# Mutations at the interface of a minibinder and a grass glycosyltransferase domain

The target is an alpha 1,4-glycosyltransferase domain-containing protein from Poaceae, and the binder is a 63-residue minibinder.

Target sequence: MAGRYGGIYLDSDIIVLKPLKSLRNSIGTVKEVSRGSSFSGAVLAFEKQSPFLLECLKEWYSTYDDTLIQWNGAELMTRVIRNHSDSDPNREHLEIQLEPSFTFYPINSTDINRYFSEPDSTAERAQHDALFSRILNYSTTFHFWNSITSSLVPESNSLVERILNHYCLHCLDVL

Starting binder sequence: MLALESPEDFKRNFLYFDKDKDVFVVNAEDKDGKKFKFEGNDTRFHYKDEDGNEYTLELYLLN

Here is the predicted structure of the unmutated complex.
Amino acid sequence: MAGRYGGIYLDSDIIVLKPLKSLRNSIGTVKEVSRGSSFSGAVLAFEKQSPFLLECLKEWYSTYDDTLIQWNGAELMTRVIRNHSDSDPNREHLEIQLEPSFTFYPINSTDINRYFSEPDSTAERAQHDALFSRILNYSTTFHFWNSITSSLVPESNSLVERILNHYCLHCLDVL
Amino acid sequence: MLALESPEDFKRNFLYFDKDKDVFVVNAEDKDGKKFKFEGNDTRFHYKDEDGNEYTLELYLLN
């Protein structure tokens, strides 16, 4: 279940760690070992009432052949970027800021499962502690990839459990 | 020399569509401030600097 807040779109498996800072057209990237870099639409941070978000919805409806509303990821956003420059001849082209993967998606889909488990050793725990601190310091959101992890329950002291607990304790500060 | 660049290799990346050239453009800047104007339509975006060095950025626009 996903929500839209002003000019911001978030998938239901996104945890907000910091106020979303972008007042402009920002989309995150995901870097995966097997695919390289691509867009992800799980977080879209645009200006309030952004025409880009409206155009994404229009494009989704015009190309959808099912009863459910779904974001078509990079392909949909790419079509909208291309078409937007045609529909606004009096303005500069639509320029999208591409955020590095750590900003919105600090753990990629291939790694996320391990972080639902407690670290196995003192060395791994230190690595998880360092990553936890890095995420809290430098990431704006955390994506736990529910489509992959829906059958997992975060173990006590796992990285994911710690992030979820931190969010719960600080939710008023983030919002 | 064929090294594929990633958006992660640059501190800033801006994507837009150039209607006149009918190509996507990624304006990128590395940590040293060198600017790259990659052009392409999917997966492989190309830039040639003033010294003749060629760079290729890997970015998937169409899954």

The site on the target includes a strand around Ser37 and Phe39, a helix carrying Glu75, Thr78 and Arg82, and the stretch from His93 to Ser101. The binder's second strand pairs with target Ile96 and Leu98, while its C-terminal loop runs along target Ser37.

All structures and outcomes described here are computed, and none has been tested experimentally. Each variant is compared with the parent sequence, the best design up to that point. Mutated positions always belong to the binder.

## 1. Positions 15 and 63

The first variant has tyrosine in place of Leu15 and arginine in place of Asn63. Leu15 rests against target Phe39 and Leu98 and pairs its backbone with Ile96, while Asn63 hydrogen-bonds to target Arg35.

The pair is predicted to destabilize the complex severely, and no reliable binding mode emerges. A hydroxyl among nonpolar side chains could be responsible, as could repulsion between the two arginines. The parent sequence stays.

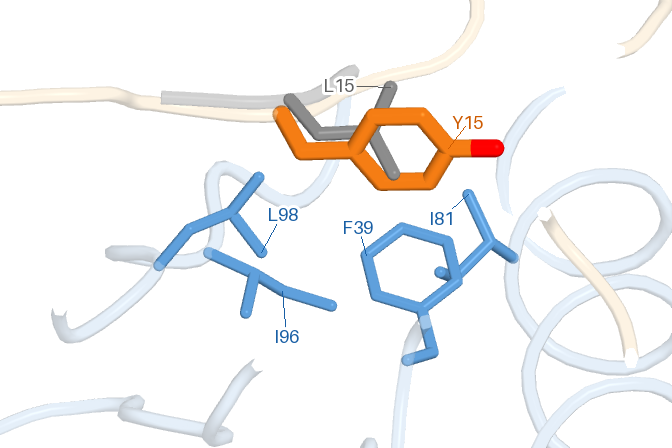
Tyrosine in place of Leu15 near target Phe39, Ile81, Ile96 and Leu98, with the old side chain gray, the new one orange and target residues blue. In every panel, a dashed line is a polar contact in that particular model; only those that persist from model to model count as bonds in the text.

## 2. Positions 15 and 17

Here phenylalanine stands in place of Leu15, and methionine in place of Phe17. The leucine contacts target Phe39 and Leu98, and Phe17 lies against target Arg82.

The calculation strongly disfavors this variant, which is dropped. Its placement on the target is too uncertain to assign contacts, and the two mutations cannot be judged separately.

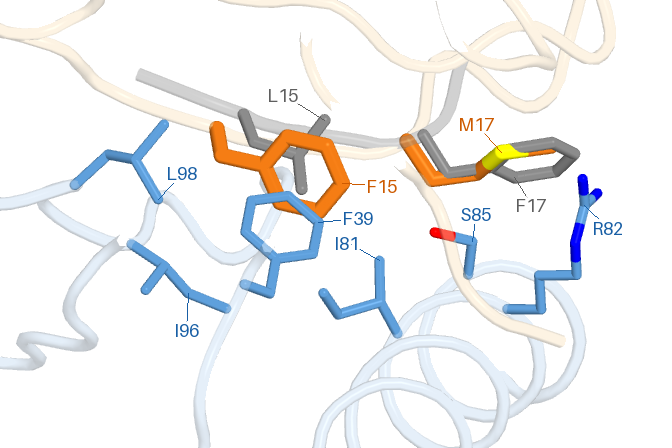
Phenylalanine in place of Leu15 and methionine in place of Phe17, with target Phe39, Ile81, Arg82 and Leu98.

## 3. Position 7

This variant carries isoleucine in place of Pro7, a loop residue that touches target Ser37.

The mutation is predicted to improve binding. Ile7 keeps the Ser37 contact and also reaches target Thr29 and Leu98, so the branched side chain probably covers nonpolar surface that the compact proline ring leaves exposed. Ile7 enters the parent sequence.

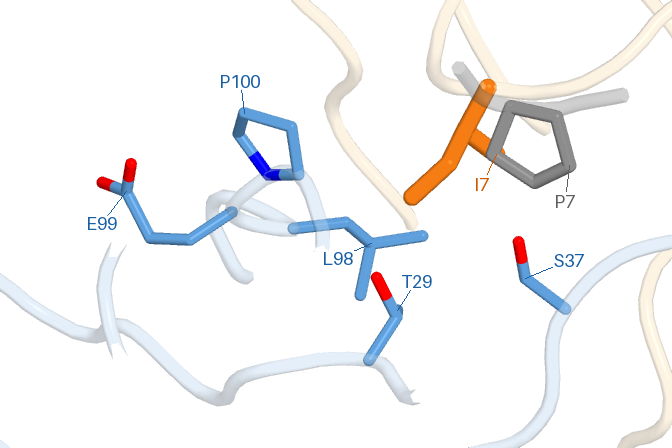
Isoleucine in place of Pro7, with target Thr29, Ser37 and Leu98.

## 4. Positions 8 and 17

Lysine in place of Glu8 is combined with tyrosine in place of Phe17. Glu8 leans on target Pro100 and hydrogen-bonds to the side chain and backbone of Ser101. Phe17 contacts target Arg82 and Ser85.

Predicted affinity is lower, and neither mutation is kept. Lys8 still touches Pro100 but loses the bonds to Ser101, plausibly because its ammonium group cannot accept hydrogen bonds. Tyr17 retains only Arg82, and binder Asn13 loses its backbone pairing with target Leu98. Either mutation may contribute.

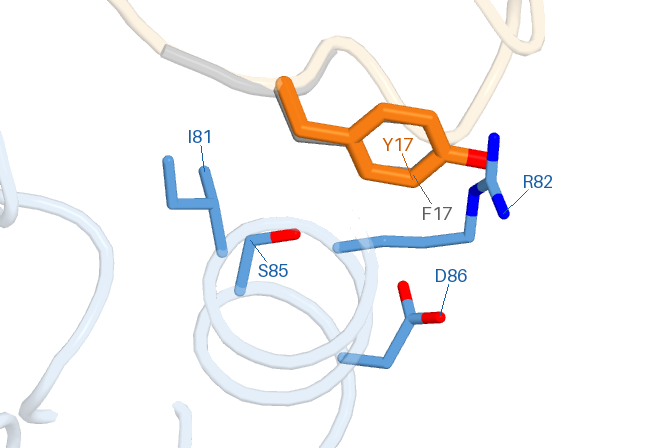
Tyrosine in place of Phe17, with target Ile81, Arg82, Ser85 and Asp86.

## 5. Position 16

The single mutation is histidine in place of Tyr16, a strand residue that sits against target His93.

It is predicted to be highly deleterious, leaving no well-defined complex, and Tyr16 remains. The smaller, more polar ring may cover this loop of the target less effectively.

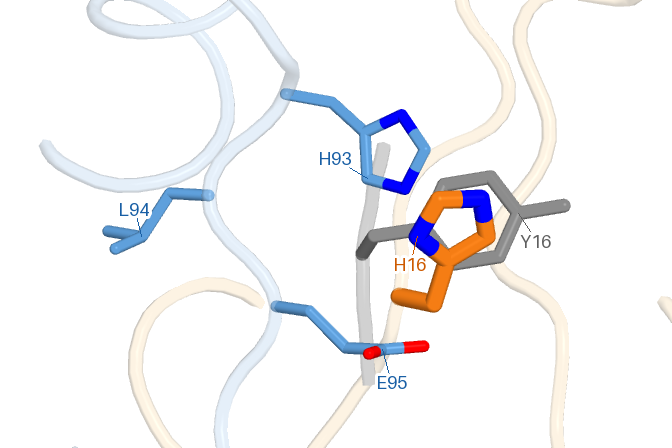
Histidine in place of Tyr16, overlaid on the parent's pose, with target His93, Leu94 and Glu95.

## 6. Positions 14 and 17

This variant has histidine in place of Phe14 and asparagine in place of Phe17. Phe14 lies over target Glu95 and Gln97, and Phe17 over target Arg82 and Ser85.

Together they are predicted to impair binding greatly, and both are discarded. The binder finds no dependable position, perhaps because the pairing strand loses two large nonpolar faces at once.

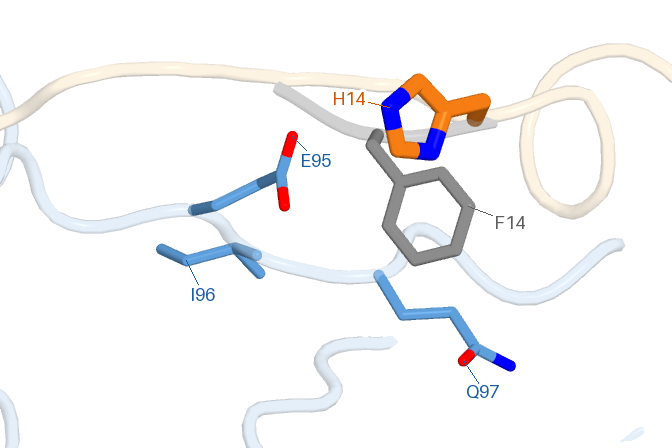
Histidine in place of Phe14, overlaid on the parent's pose, with target Glu95, Ile96 and Gln97.

## 7. Position 58

Arginine is introduced in place of Glu58, which touches target Gly36 and hydrogen-bonds to its backbone.

The charge reversal is predicted to be roughly neutral. Arg58 only grazes target Ser34 through Ser37, which suggests that the original hydrogen bond contributes little. The parent sequence keeps Glu58.

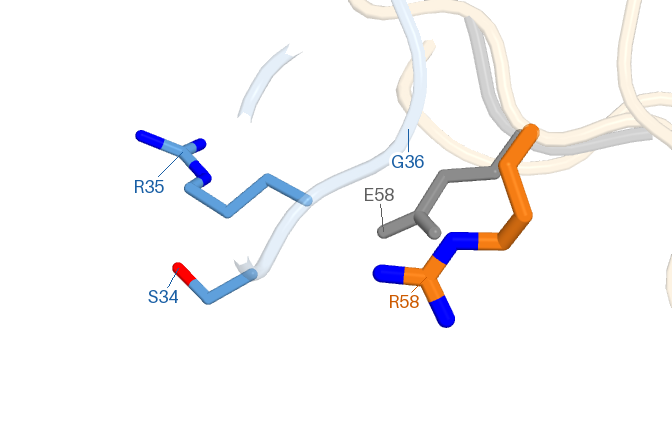
Arginine in place of Glu58, with target Ser34, Arg35 and Gly36.

## 8. Positions 7 and 13

Proline returns in place of Ile7, alongside glutamate in place of Asn13. Ile7 contacts target Thr29, Ser37 and Leu98, and Asn13 pairs with Leu98 through the backbone.

This combination is heavily disfavored by the calculation, yields no credible pose and is set aside. Because the starting design docks with Pro7 and differs from this variant only at position 13, the glutamate is the likely reason the pose is lost.

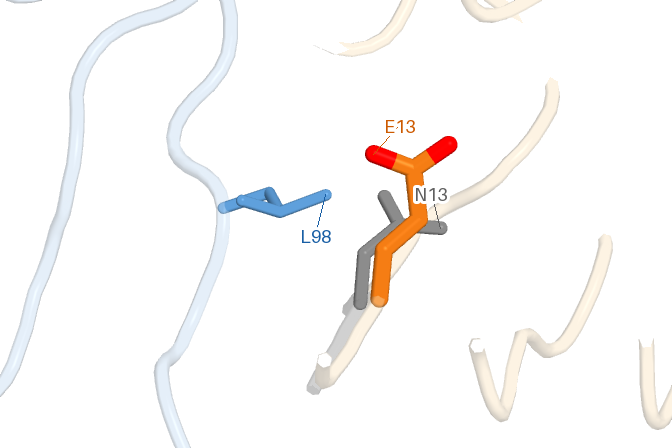
Glutamate in place of Asn13, beside target Leu98.

## 9. Position 16

The next variant places arginine in place of Tyr16, the neighbor of target His93.

A large loss of affinity is predicted, with no trustworthy docked structure, so tyrosine is retained. Although target Glu95 is nearby, a positive charge does not appear to compensate. Taken with the histidine result, this suggests a need for a broad aromatic ring.

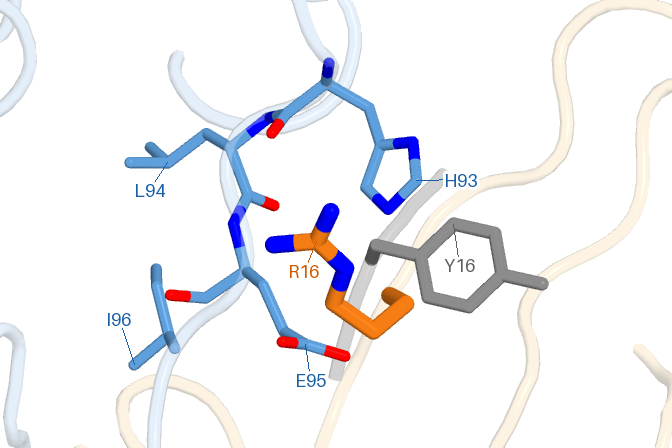
Arginine in place of Tyr16, overlaid on the parent's pose, with target His93, Glu95 and Ile96.

## 10. Position 8

Leucine is tested in place of Glu8, which contacts target Pro100 and hydrogen-bonds to Ser101.

The mutation is predicted to destabilize the complex markedly and is not adopted. No pose can be assigned with confidence. Leucine, like lysine, cannot accept side-chain hydrogen bonds, so the carboxylate probably anchors this loop on Ser101.

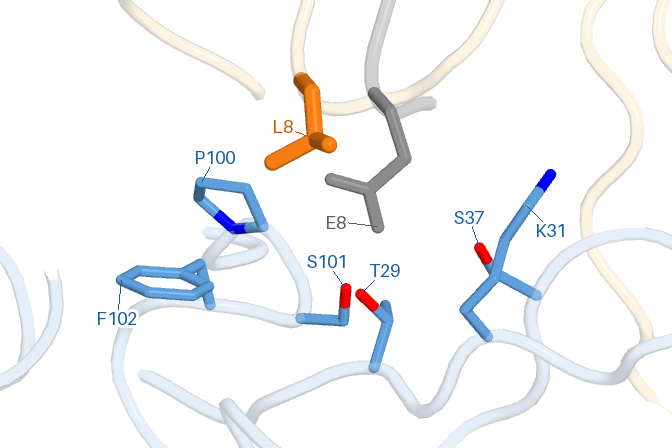
Leucine in place of Glu8, with target Lys31, Pro100 and Ser101.

## 11. Positions 19 and 24

This variant combines asparagine in place of Lys19 with aspartate in place of Phe24. Lys19 only brushes target Ser85 and Asp86, whereas Phe24 packs against Thr78, Ile81 and Arg82 on the target helix.

Predicted affinity is much lower, the binding mode is unresolved, and the parent sequence stands. Exchanging a well-packed ring for a short, charged group is the more plausible cause, although it is not tested alone.

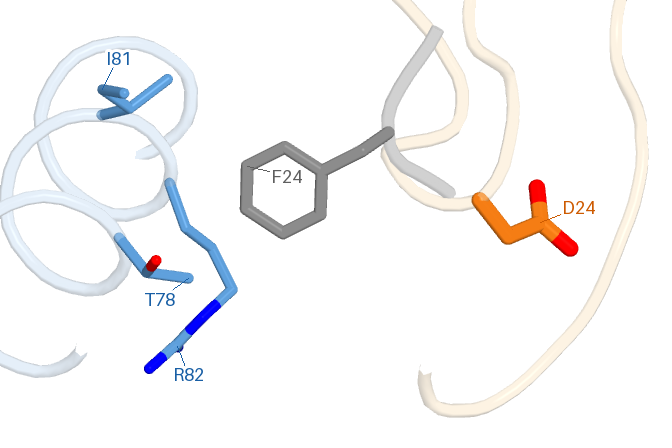
Aspartate in place of Phe24, overlaid on the parent's pose, with target Thr78, Ile81 and Arg82.

## 12. Positions 14 and 15

Leucine in place of Phe14 accompanies phenylalanine in place of Leu15. Phe14 touches target Glu95 and Gln97, and Leu15 touches target Phe39 and Leu98 while pairing with Ile96.

The calculation favors this variant, which becomes the parent sequence. Leu14 keeps only Gln97. Phe15 preserves the leucine's contacts and adds target Ile81, which binder Phe24 no longer touches. The larger ring may fill this nonpolar pocket better, but credit belongs to the pair. The result also casts suspicion on Met17 in variant 2, though the backgrounds differ.

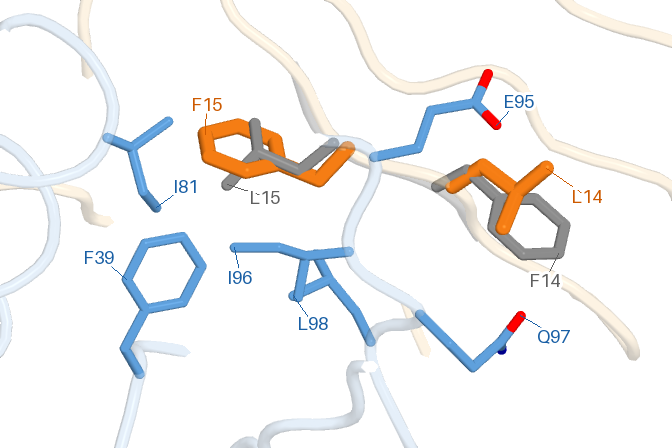
Leucine in place of Phe14 and phenylalanine in place of Leu15, with target Phe39, Ile81, Gln97 and Leu98.

## 13. Position 62

The mutation here is histidine in place of Leu62, a loop residue resting on target Glu75.

Predicted affinity is essentially unchanged, and Leu62 stays. His62 makes the same contact, so this position seems to accept a polar or a nonpolar side chain.

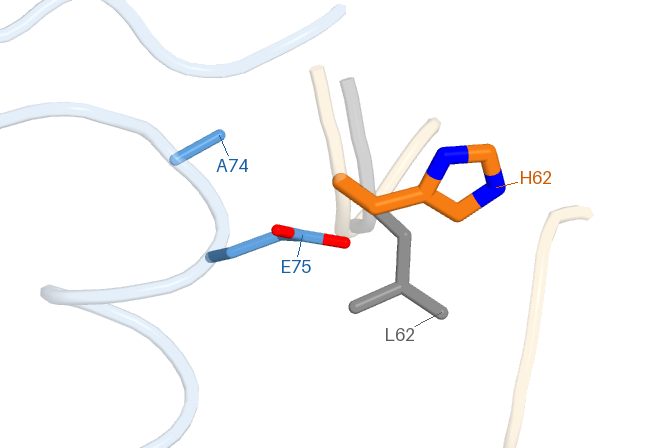
Histidine in place of Leu62, with target Ala74 and Glu75.

## 14. Positions 13 and 24

This variant has histidine in place of Asn13, which pairs with target Leu98, and leucine in place of Phe24, which contacts target Thr78 and Arg82.

The two are predicted to be strongly deleterious and are not carried forward. His13 keeps the pairing and adds hydrogen bonds to target Gln97 and Leu98, but Leu24 hardly reaches the helix. Lost packing there is a likely cause, although the histidine may share responsibility.

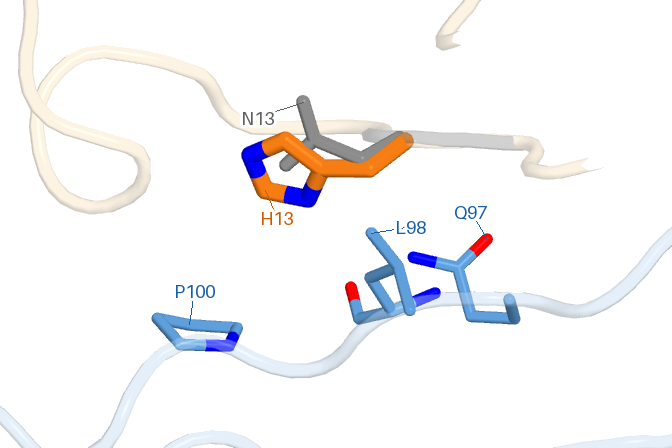
Histidine in place of Asn13, with target Gln97, Leu98 and Pro100.

## 15. Position 13

Lysine is substituted in place of Asn13, the backbone partner of target Leu98.

The mutation is predicted to impair binding, so Asn13 remains. Lys13 preserves the pairing, packs against Leu98 and gains a backbone hydrogen bond to target Gln97, while binder Glu8 loses contact with target Pro100. These changes do not clearly explain the result.

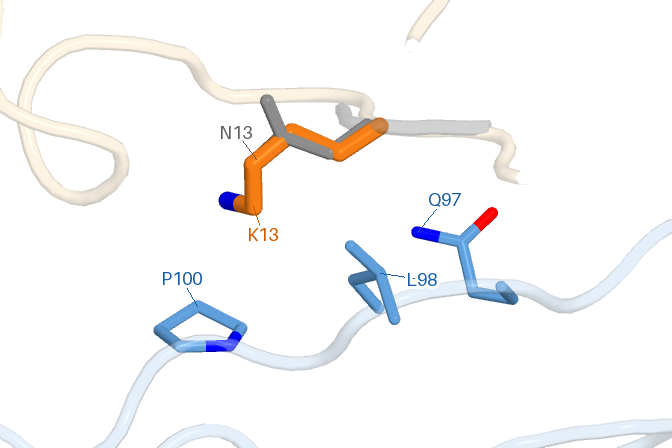
Lysine in place of Asn13, with target Gln97, Leu98 and Pro100.

## 16. Positions 15 and 59

Tyrosine in place of Phe15 is paired with alanine in place of Leu59. Phe15 sits among target Phe39, Ile81 and Leu98, and Leu59 touches target Ser37 and Phe39.

The variant is strongly disfavored by the calculation and is dropped. Tyr15 keeps the same contacts, but Ala59 loses Ser37, and binder Glu58 detaches from target Gly36. A hydroxyl in the nonpolar pocket, looser loop packing, or both may account for this.

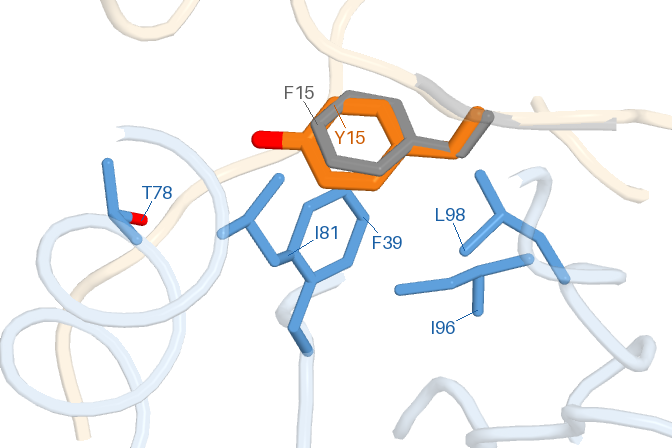
Tyrosine in place of Phe15, with target Phe39, Ile81, Ile96 and Leu98.

## The best design and what the target favors

Variant 12 is the best design, carrying Ile7, Leu14 and Phe15. Its interface is modelled with confidence, and its predicted affinity is far higher than that of the starting binder.

Final binder sequence: MLALESIEDFKRNLFYFDKDKDVFVVNAEDKDGKKFKFEGNDTRFHYKDEDGNEYTLELYLLN

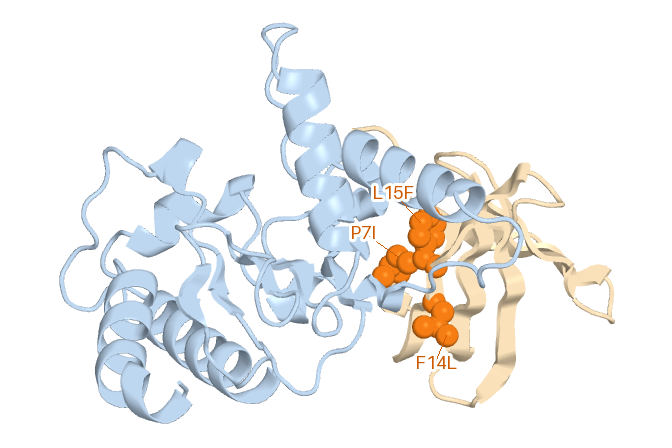
The final complex, with the target pale blue, the binder pale orange and the side chains that differ from the start as orange spheres.

The predictions favor nonpolar packing around target Phe39, Ile81 and Leu98, supplied by isoleucine at binder position 7 and phenylalanine at 15, the latter together with Leu14. Binder Leu59 and Leu61 also cover Phe39. Backbone pairing joins binder residues 13, 15 and 60 to target Leu98, Ile96 and Ser37, respectively.

Around this core, the calculation prefers binder Glu8 as a hydrogen-bond acceptor for target Ser101, asparagine at 13, and Tyr16 against target His93. Binder Phe17 and Phe24 lie on the target helix, where binder Asp22 forms a salt bridge with Arg82. Positions 58 and 62 tolerate the substitutions tried.

The predictions argue against removing the carboxylate at 8, lengthening the side chain at 13, or putting histidine or arginine at 16. They also disfavor tyrosine at 15, alanine at 59, and replacement of Phe17 or Phe24, although that evidence comes only from paired mutations.